Editing a nanobody against a nucleotidyltransferase domain-containing protein

The target was a nucleotidyltransferase domain-containing protein from Thermodesulfobacteriota.

Target sequence: MVSFEEVRRRLSPVWEAFPEVKFAYLFGSQASGQAGPLSDIDLAVYLEPYSHRRFLELYAACLRALKRDKMDLVVLNRAENLILLENIIREGKLLLERDRGARFEFEVETLHLALDFREMRRRILGR

Starting nanobody, numbered sequentially rather than by an antibody scheme: QVQLQESGGGLVQAGSSLRLACAATGSTSNIGIMGWYRQAPGKQRGMVAIILDSGRTYYADSVKGRFTISRDNAKNTVYLQMNSLKPEDTATYYCHALDAKGGYINNNQAHYWGQGTQVTVSS

A model of the two together, with the target as the first chain:
Amino acid sequence: MVSFEEVRRRLSPVWEAFPEVKFAYLFGSQASGQAGPLSDIDLAVYLEPYSHRRFLELYAACLRALKRDKMDLVVLNRAENLILLENIIREGKLLLERDRGARFEFEVETLHLALDFREMRRRILGR
Amino acid sequence: QVQLQESGGGLVQAGSSLRLACAATGSTSNIGIMGWYRQAPGKQRGMVAIILDSGRTYYADSVKGRFTISRDNAKNTVYLQMNSLKPEDTATYYCHALDAKGGYINNNQAHYWGQGTQVTVSS
Repeated sequence: MVSFEEVRRRLSPVWEAFPEVKFAYLFGSQASGQAGPLSDIDLAVYLEPYSHRRFLELYAACLRALKRDKMDLVVLNRAENLILLENIIREGKLLLERDRGARFEFEVETLHLALDFREMRRRILGR
Repeated sequence: QVQLQESGGGLVQAGSSLRLACAATGSTSNIGIMGWYRQAPGKQRGMVAIILDSGRTYYADSVKGRFTISRDNAKNTVYLQMNSLKPEDTATYYCHALDAKGGYINNNQAHYWGQGTQVTVSS
């Protein structure tokens, strides 16, 4: 079982090696306090600029720092699942914030789009 | 779907070498990371070595300098050369492949694991 503070501490050297990470969240069962000993770690990062090579390098660095065999990693500014993004924003814990303005703009835009998506789906599907 | 087949495990004396191989078959075009993990009885599975599609490699501190990961892209096969083996290296070694696409890695769909091969190092 790994606390939020331990995750934050272990990832600190990773953030130093990856200045393109503008902000990051811990989310899922680790963030909610529902984690058991075998629960996965779920990370979300805003990666600017994005490159595939740096994304994979970031993943490898996080696995090594956290001493885990797998984890989820979401790049917030490339993900298309608005419901997932909304959940990360509402229930995730902030691990890193280098750019508060970018984070604010991302959160406001995402929450707005998620609300619009739910309203549109309700009108079309009657739900 | 990706299928992974490990080979090369066995029982050896301390100081010996072994070479593990892992062949990937199926839909392998999007595999971005391959690697080896190991699990000793009573311990959690831990990273041993990984190799990225760029060729960049990462090692656990406990094996750095003794183990070398390499890849044969033509055969979609990853190797782990394990030198100067110690009793502490005794574990089941699992091949792992990661289908990494577009800035999203999902534990339920992106990870493939082999069935494992036993490596036992006696004093």

All structures and outcomes here were computed, so experiments might show something different.

Step 1 made G32W in CDR1 of the starting design, the first template, and our calculations indicated that it strongly disfavored complex formation. The binder's Gly32 had only grazed target Leu56, and with tryptophan there the nanobody could not be placed reliably. The large ring may have lacked room beside the target helix. The template was kept.

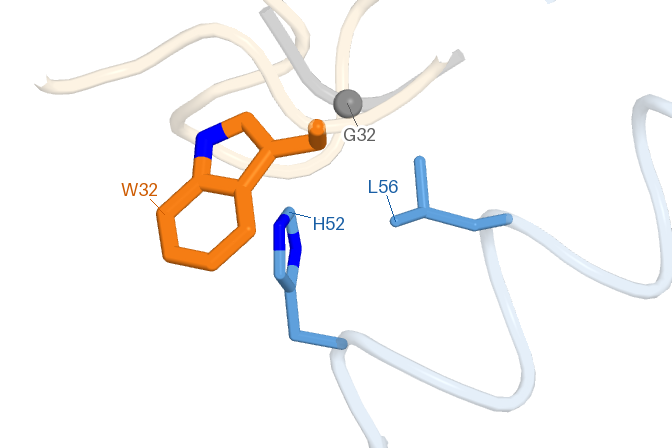
G32W beside target His52 and Leu56, with the old residue gray, the new one orange and target residues blue. Dashes in these pictures mark polar contacts in a single prediction; the discussion ignores those that don't recur across predictions.

Step 2 made G32A, which was predicted to bind about as well as the template. The added methyl group rested against target Leu56, while binder Asp53 lost its hydrogen bond to target His52. A small side chain apparently fitted without net benefit, and the edit was not adopted.

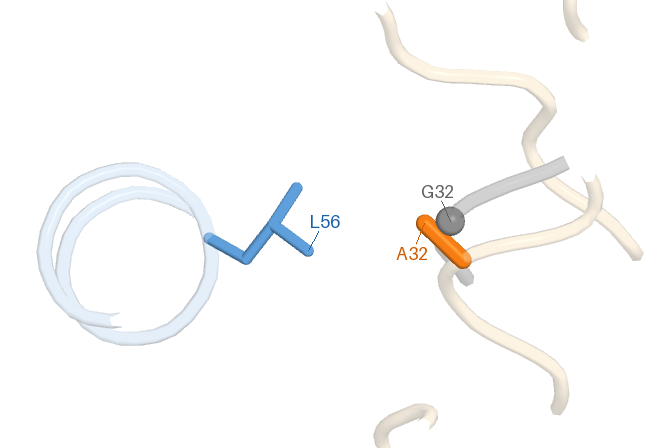
G32A next to target Leu56.

Step 3 combined Y58M, Y104D and N107D, and the modelled variant looked like a far worse binder than the template. Binder Tyr58, Tyr104 and Asn107 had lain against target Ala60, Val74 and Asp72, respectively, but no dependable pose remained. Aspartate at 107 could have repelled target Asp72, although that edit was not isolated. All three were dropped.

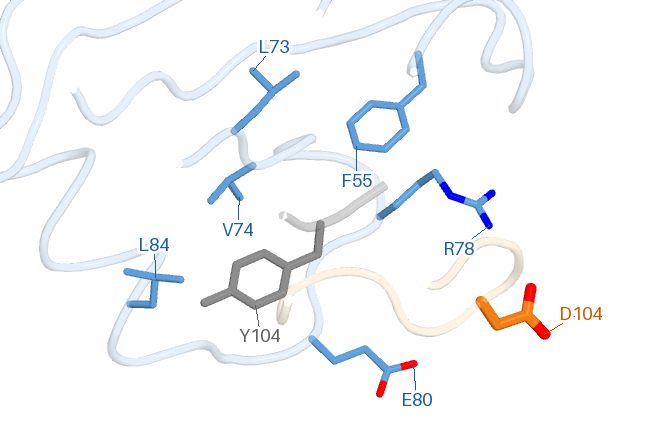
Y104D laid onto the template's pose, with target Phe55, Leu73, Val74 and Arg78.

Step 4 combined G32A, L52M and N107H, leaving an interface predicted to be much less stable. Binder Leu52 had touched target Leu56 and Glu57, and binder Asn107 had touched target Asp72. The new pose was too uncertain to interpret. Since G32A alone was neutral, the other edits or the combination were likelier causes. None was kept.

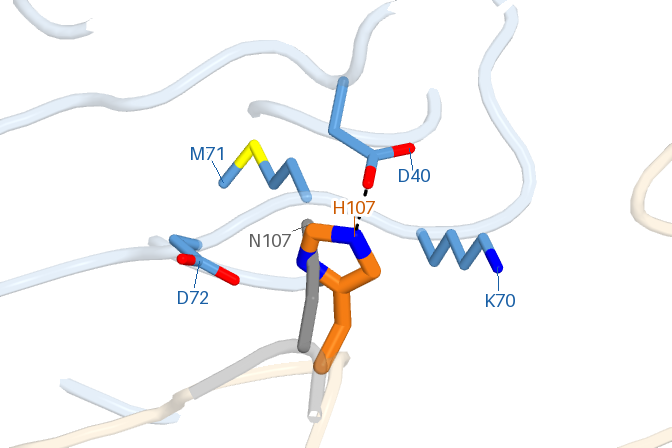
N107H among target Asp40, Lys70, Met71 and Asp72.

Step 5 made Y58M alone, and predicted target engagement fell relative to the template. This CDR2 methionine retained tyrosine's contact with target Ala60 and also reached Arg64. Elsewhere, binder His111 replaced Ile33 against target Tyr59, binder Arg45 stopped packing against target Asp69, and binder Asp53 lost its hydrogen bond to target His52. The rigid ring may have seated the nanobody better than a flexible chain, and tyrosine stayed.

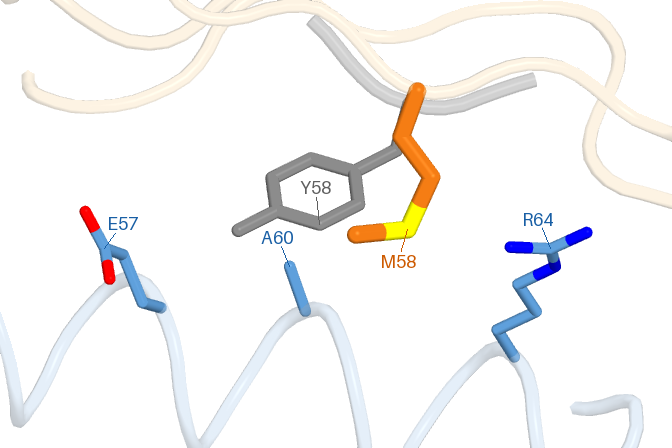
Y58M with target Glu57, Ala60 and Arg64.

Step 6 made Y104S in CDR3, and the computed verdict was beneficial. Tyrosine had leaned on target Val74, whereas serine only brushed target Phe55, Leu73 and Val74. These contacts did not explain the gain, though the result suggested that the ring was dispensable. This variant became the template.

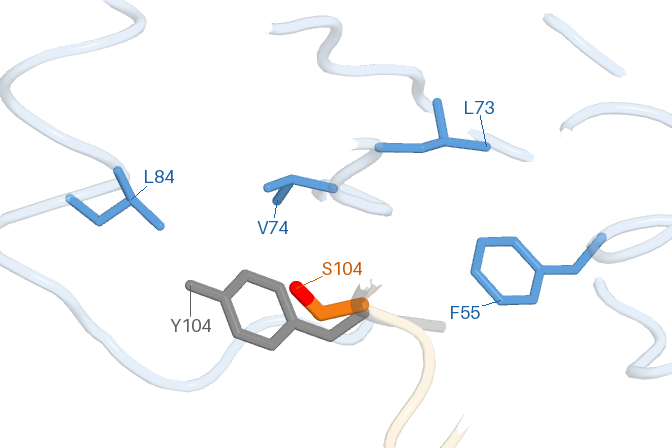
Y104S near target Phe55, Leu73, Val74 and Leu84.

Step 7 combined G102P, S104Y and N107R, and our calculations indicated that together they favored complex formation. Binder Asn107 had hydrogen-bonded to target Asp40 and, through its own backbone, to target Asp72. Arginine kept the backbone bond and formed salt bridges with target Asp40, Asp42 and Asp72. It also hydrogen-bonded to the backbone of target Ile41 and lay along target Lys70 and Met71. A long, positive side chain plausibly suited this acidic cluster.

Meanwhile, binder Pro102 met target His52 where glycine had had no lasting partner, and the restored Tyr104 again covered target Val74. The backbone of binder Gly103 gained a hydrogen bond to target Tyr50, while binder Asp53 lost its bond to target His52. No single edit could be credited, and all three entered the new template.

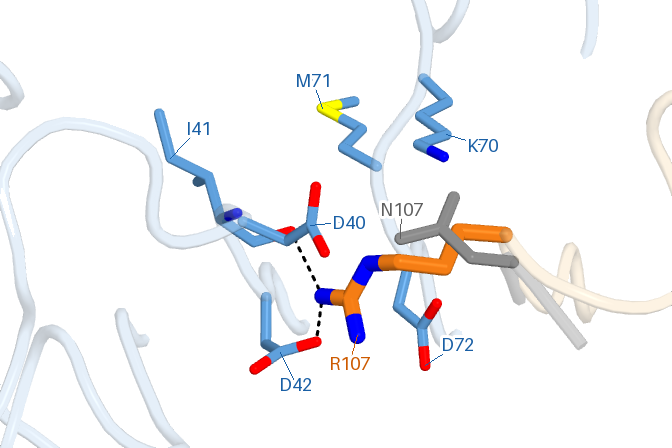
N107R with target Asp40, Ile41, Asp42, Lys70, Met71 and Asp72.

Step 8 combined D53F, A100F and Y104L, and the variant was predicted to bind far worse than the template. Binder Asp53 and Ala100 had skimmed target Leu56, with Ala100 also near target His52, while binder Tyr104 had covered target Val74. No trustworthy pose emerged afterward. The phenylalanines may have crowded the target helix, but their effects could not be separated from the leucine's. The template stood.

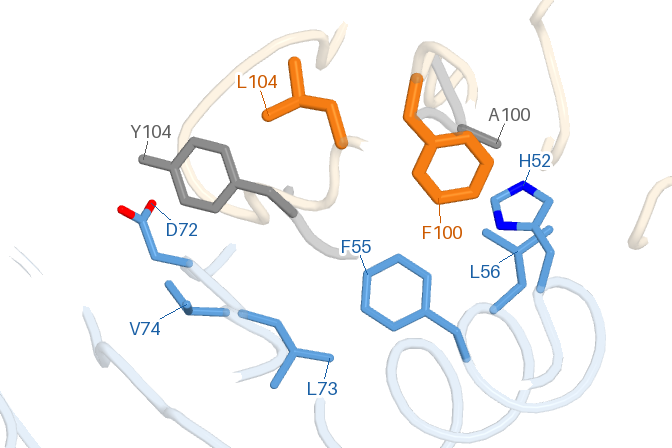
A100F and Y104L laid onto the template's pose, with target His52, Phe55, Leu56 and Val74.

Step 9 combined I33V, S54W and G103L, and the modelled variant looked neither better nor worse than the template. Binder residue 33 switched from target Leu56 to Tyr59, and binder Trp54 reached target Glu57 as well as serine's partner, Arg53. Binder Leu103 packed against target Phe55, Asp72 and Leu73 but gave up glycine's backbone hydrogen bonds to target Tyr50 and Val75. The pose shifted, adding hydrogen bonds elsewhere and breaking the salt bridge from binder Asp61 to target Arg64. Gains and losses seemed to cancel, and nothing was carried forward.

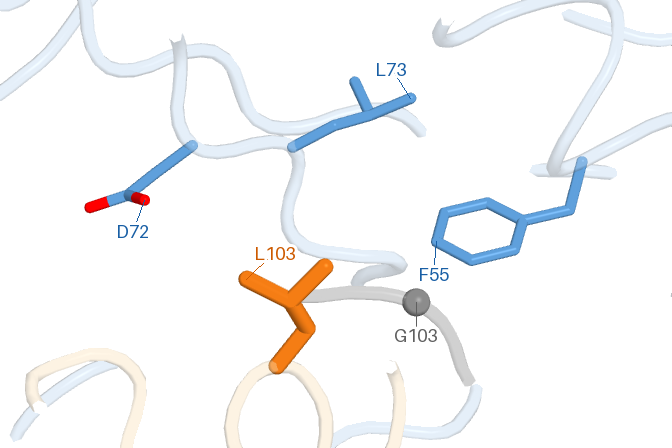
G103L with target Phe55, Asp72 and Leu73, the old binder laid onto the new pose.

Step 10 made A100T in CDR3, and the interface was expected to be much less stable. Alanine had lightly touched target His52 and Leu56, whereas threonine pressed against Leu56. Binder Ile33 also replaced His111 against target Tyr59. These modest changes did not explain so large a loss, though a branched, polar residue may have suited the spot poorly. Alanine stayed.

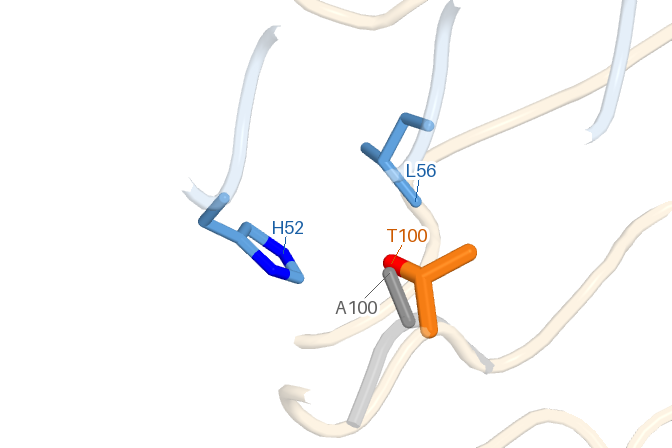
A100T beside target His52 and Leu56.

Step 11 made I50T in CDR2, which reduced predicted target engagement. Isoleucine had rested on target Ala60, but threonine found no consistent partner. Because alanine projects so little from a helix, the binder probably needed a longer nonpolar side chain to reach it. The edit was dropped.

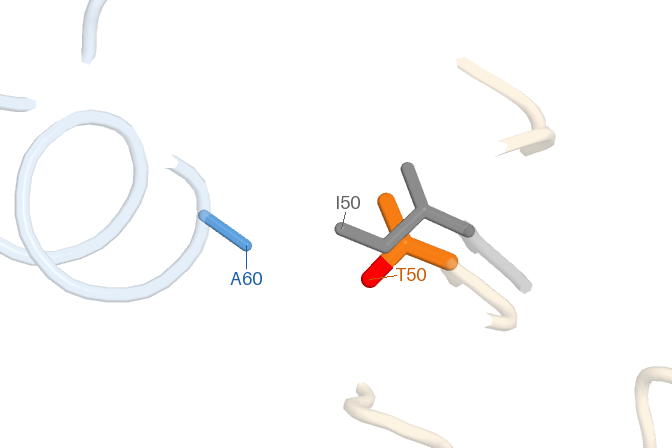
I50T opposite target Ala60.

Step 12 made L52E, and the computed verdict was detrimental. Leucine had spanned target Leu56 and Glu57, whereas glutamate touched only Glu57, bringing like charges together. Binder Ile50 also lost its packing against target Ala60, as did binder Tyr37 against target Asp69. Repulsion and lost hydrophobic contact probably both contributed, and leucine was retained.

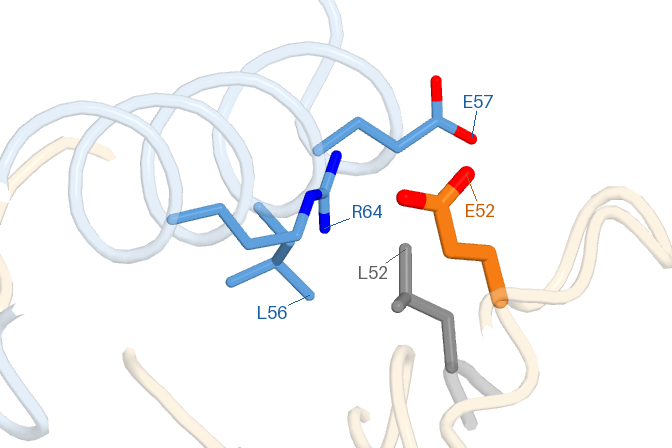
L52E with target Leu56, Glu57 and Arg64.

Step 13 combined Y58L, P102V and R107T, and our calculations indicated that they disfavored complex formation. Binder Leu58 touched target Arg64 in addition to Ala60, and binder residue 102 moved from target His52 to Tyr50. Binder Thr107 hydrogen-bonded to target Asp40 and Asp72 but, being neutral, could not replace arginine's salt bridges. That was a plausible cause, though not an isolated one. The template was unchanged.

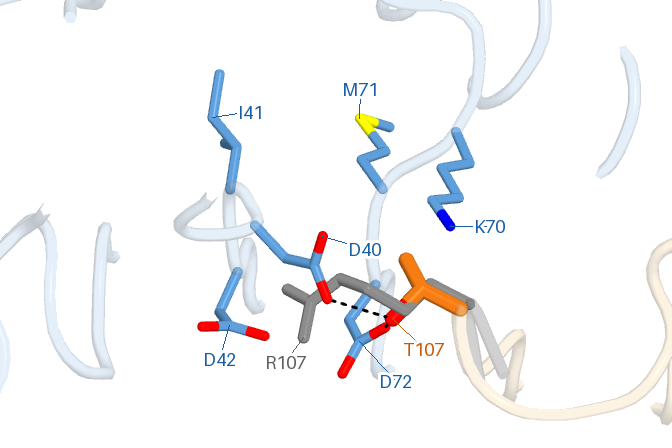
R107T among target Asp40, Ile41, Asp42 and Asp72.

Step 14 combined G32Y, D53V and N106H, and predicted binding was far worse than the template's. Binder Tyr32 pressed on target His52 and Leu56, where glycine had made little contact. Binder Val53 lost aspartate's faint touch on target Leu56, and binder residue 106 remained peripheral. Binder Ile50, Leu52 and Arg56 all lost packing against the target helix. As in step 1, bulk at 32 was a reasonable suspect, but the edits came together and were discarded together.

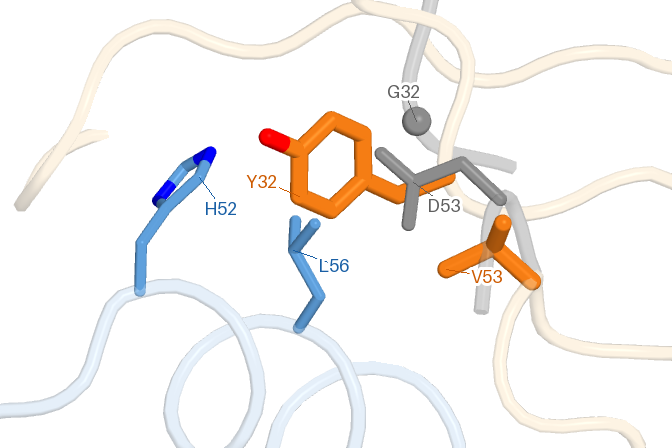
G32Y and D53V near target His52 and Leu56.

Step 15 made A110G in CDR3, and the modelled variant looked like a far better binder than the template. Neither residue held a lasting target contact, so the effect was presumably indirect. In the binder's framework, Gln44 gained packing against target Leu38, and Arg45 against target Asp69. Binder Ile33 replaced His111 at target Tyr59, while binder Arg56 and Pro102 lost packing against target Glu57 and His52, respectively. Glycine's backbone freedom may have let the loop and framework settle more favorably. This variant became the template.

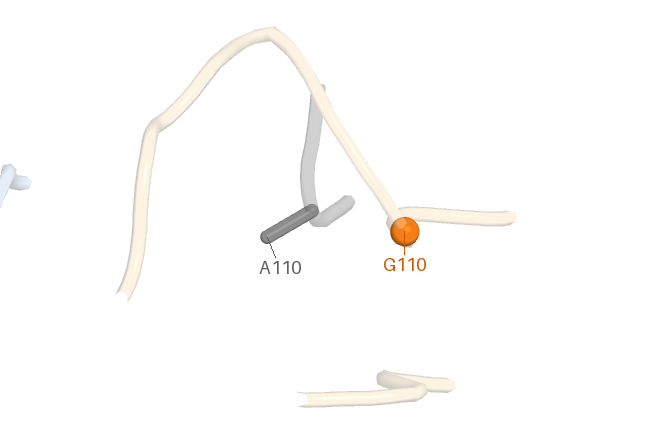
A110G, with no target residue close enough to be drawn.

Step 16 combined Y58R, I105F and R107Y, leaving an interface predicted to be far less stable. Binder Tyr58 had covered target Ala60, Ala61 and Arg64, binder Ile105 had nestled against target Phe55 and Tyr59, and binder Arg107 had paired with the acidic cluster. The variant could not be positioned with confidence. Repulsion from target Arg64, crowding at 105 or lost salt bridges could each have contributed. No edit was kept.

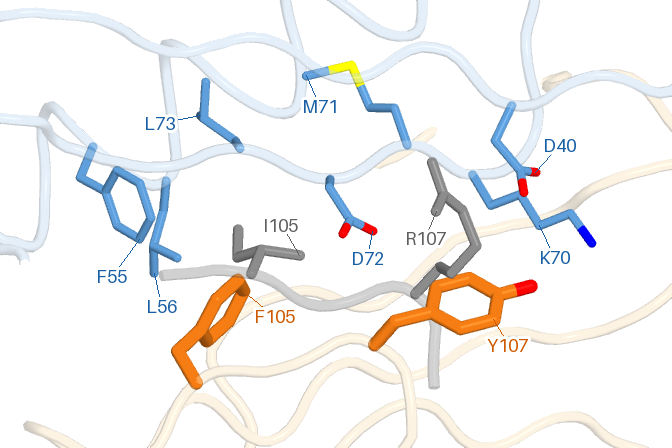
R107Y and I105F laid onto the template's pose, with target Asp40, Phe55, Asp72 and Leu73.

Step 17 made S54E in CDR2, and predicted target engagement was comparable to the template's. Like serine, glutamate rested against target Arg53, but it also sat near the negative charge of target Glu57. Any attraction may have been offset by repulsion, and serine stayed.

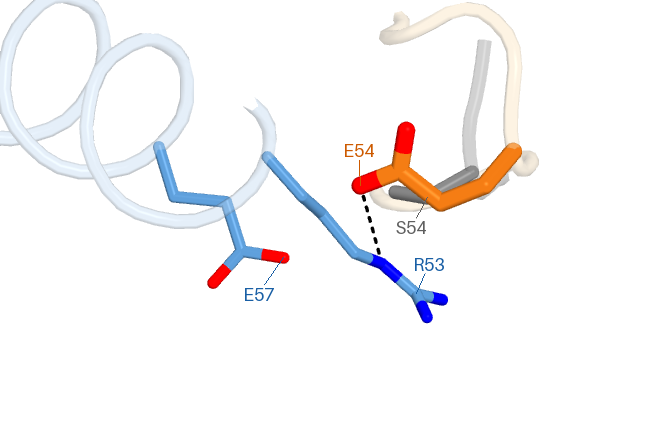
S54E beside target Arg53 and Glu57.

Step 18 made S54R, and the computed effect was inconsequential. Arginine simply preserved serine's contact with target Arg53. With either charge tolerated, this position appeared to depend little on side-chain chemistry. The template was retained.

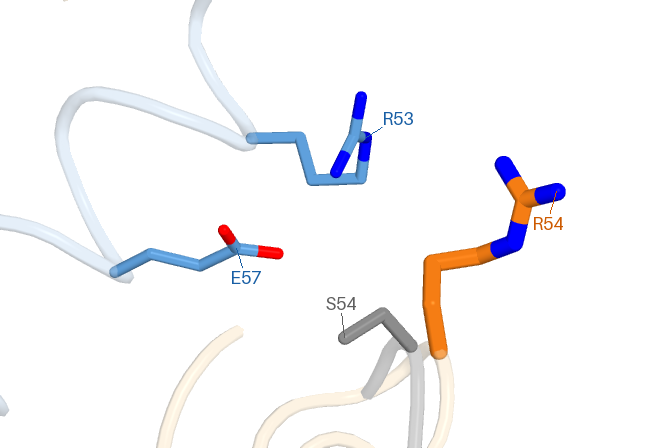
S54R beside target Arg53 and Glu57.

The best design overall came from step 15 and was predicted to bind far better than the start. It carried G102P, N107R and A110G, with position 104 back at its original tyrosine.

Final sequence: QVQLQESGGGLVQAGSSLRLACAATGSTSNIGIMGWYRQAPGKQRGMVAIILDSGRTYYADSVKGRFTISRDNAKNTVYLQMNSLKPEDTATYYCHALDAKPGYINRNQGHYWGQGTQVTVSS

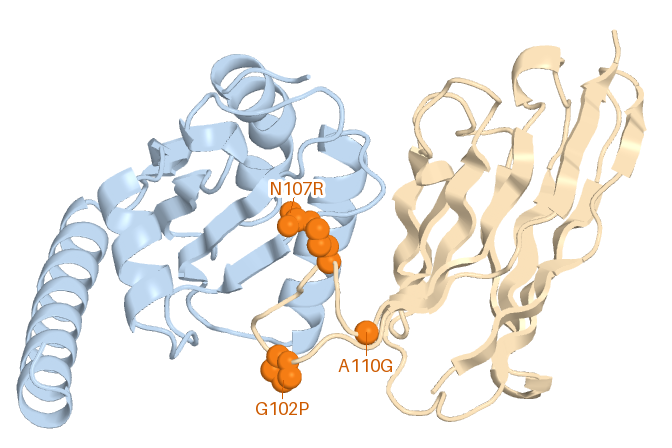
The whole final complex, with the target pale blue, the binder pale orange and side chains that differ from the start as orange spheres.

Taken together, the predictions favored a CDR3 paired with the target's strand, through backbone hydrogen bonds from binder Gly103 and Ile105 to target Val75 and Leu73. The preferred loop set hydrophobic Ile105 against target Phe55 and Tyr59, Pro102 against target Tyr50, and positive Arg107 among target Asp40, Asp42 and Asp72, although none of these positions was edited alone. Single edits supported glycine at binder position 110 and alanine over threonine at 100, and suggested that 104 needed no ring.

Along the target helix, the predictions favored nonpolar Ile50 and Leu52 and aromatic Tyr58 on the binder, with glycine or alanine at 32 and considerable freedom at 54. The binder's unedited Arg45 and Asp61 added salt bridges to target Asp69 and Arg64. The changes to avoid, by these predictions, were a large ring at 32, a short polar residue at 50, a negative charge at 52, methionine at 58 and, less certainly, removal of the positive charge at 107.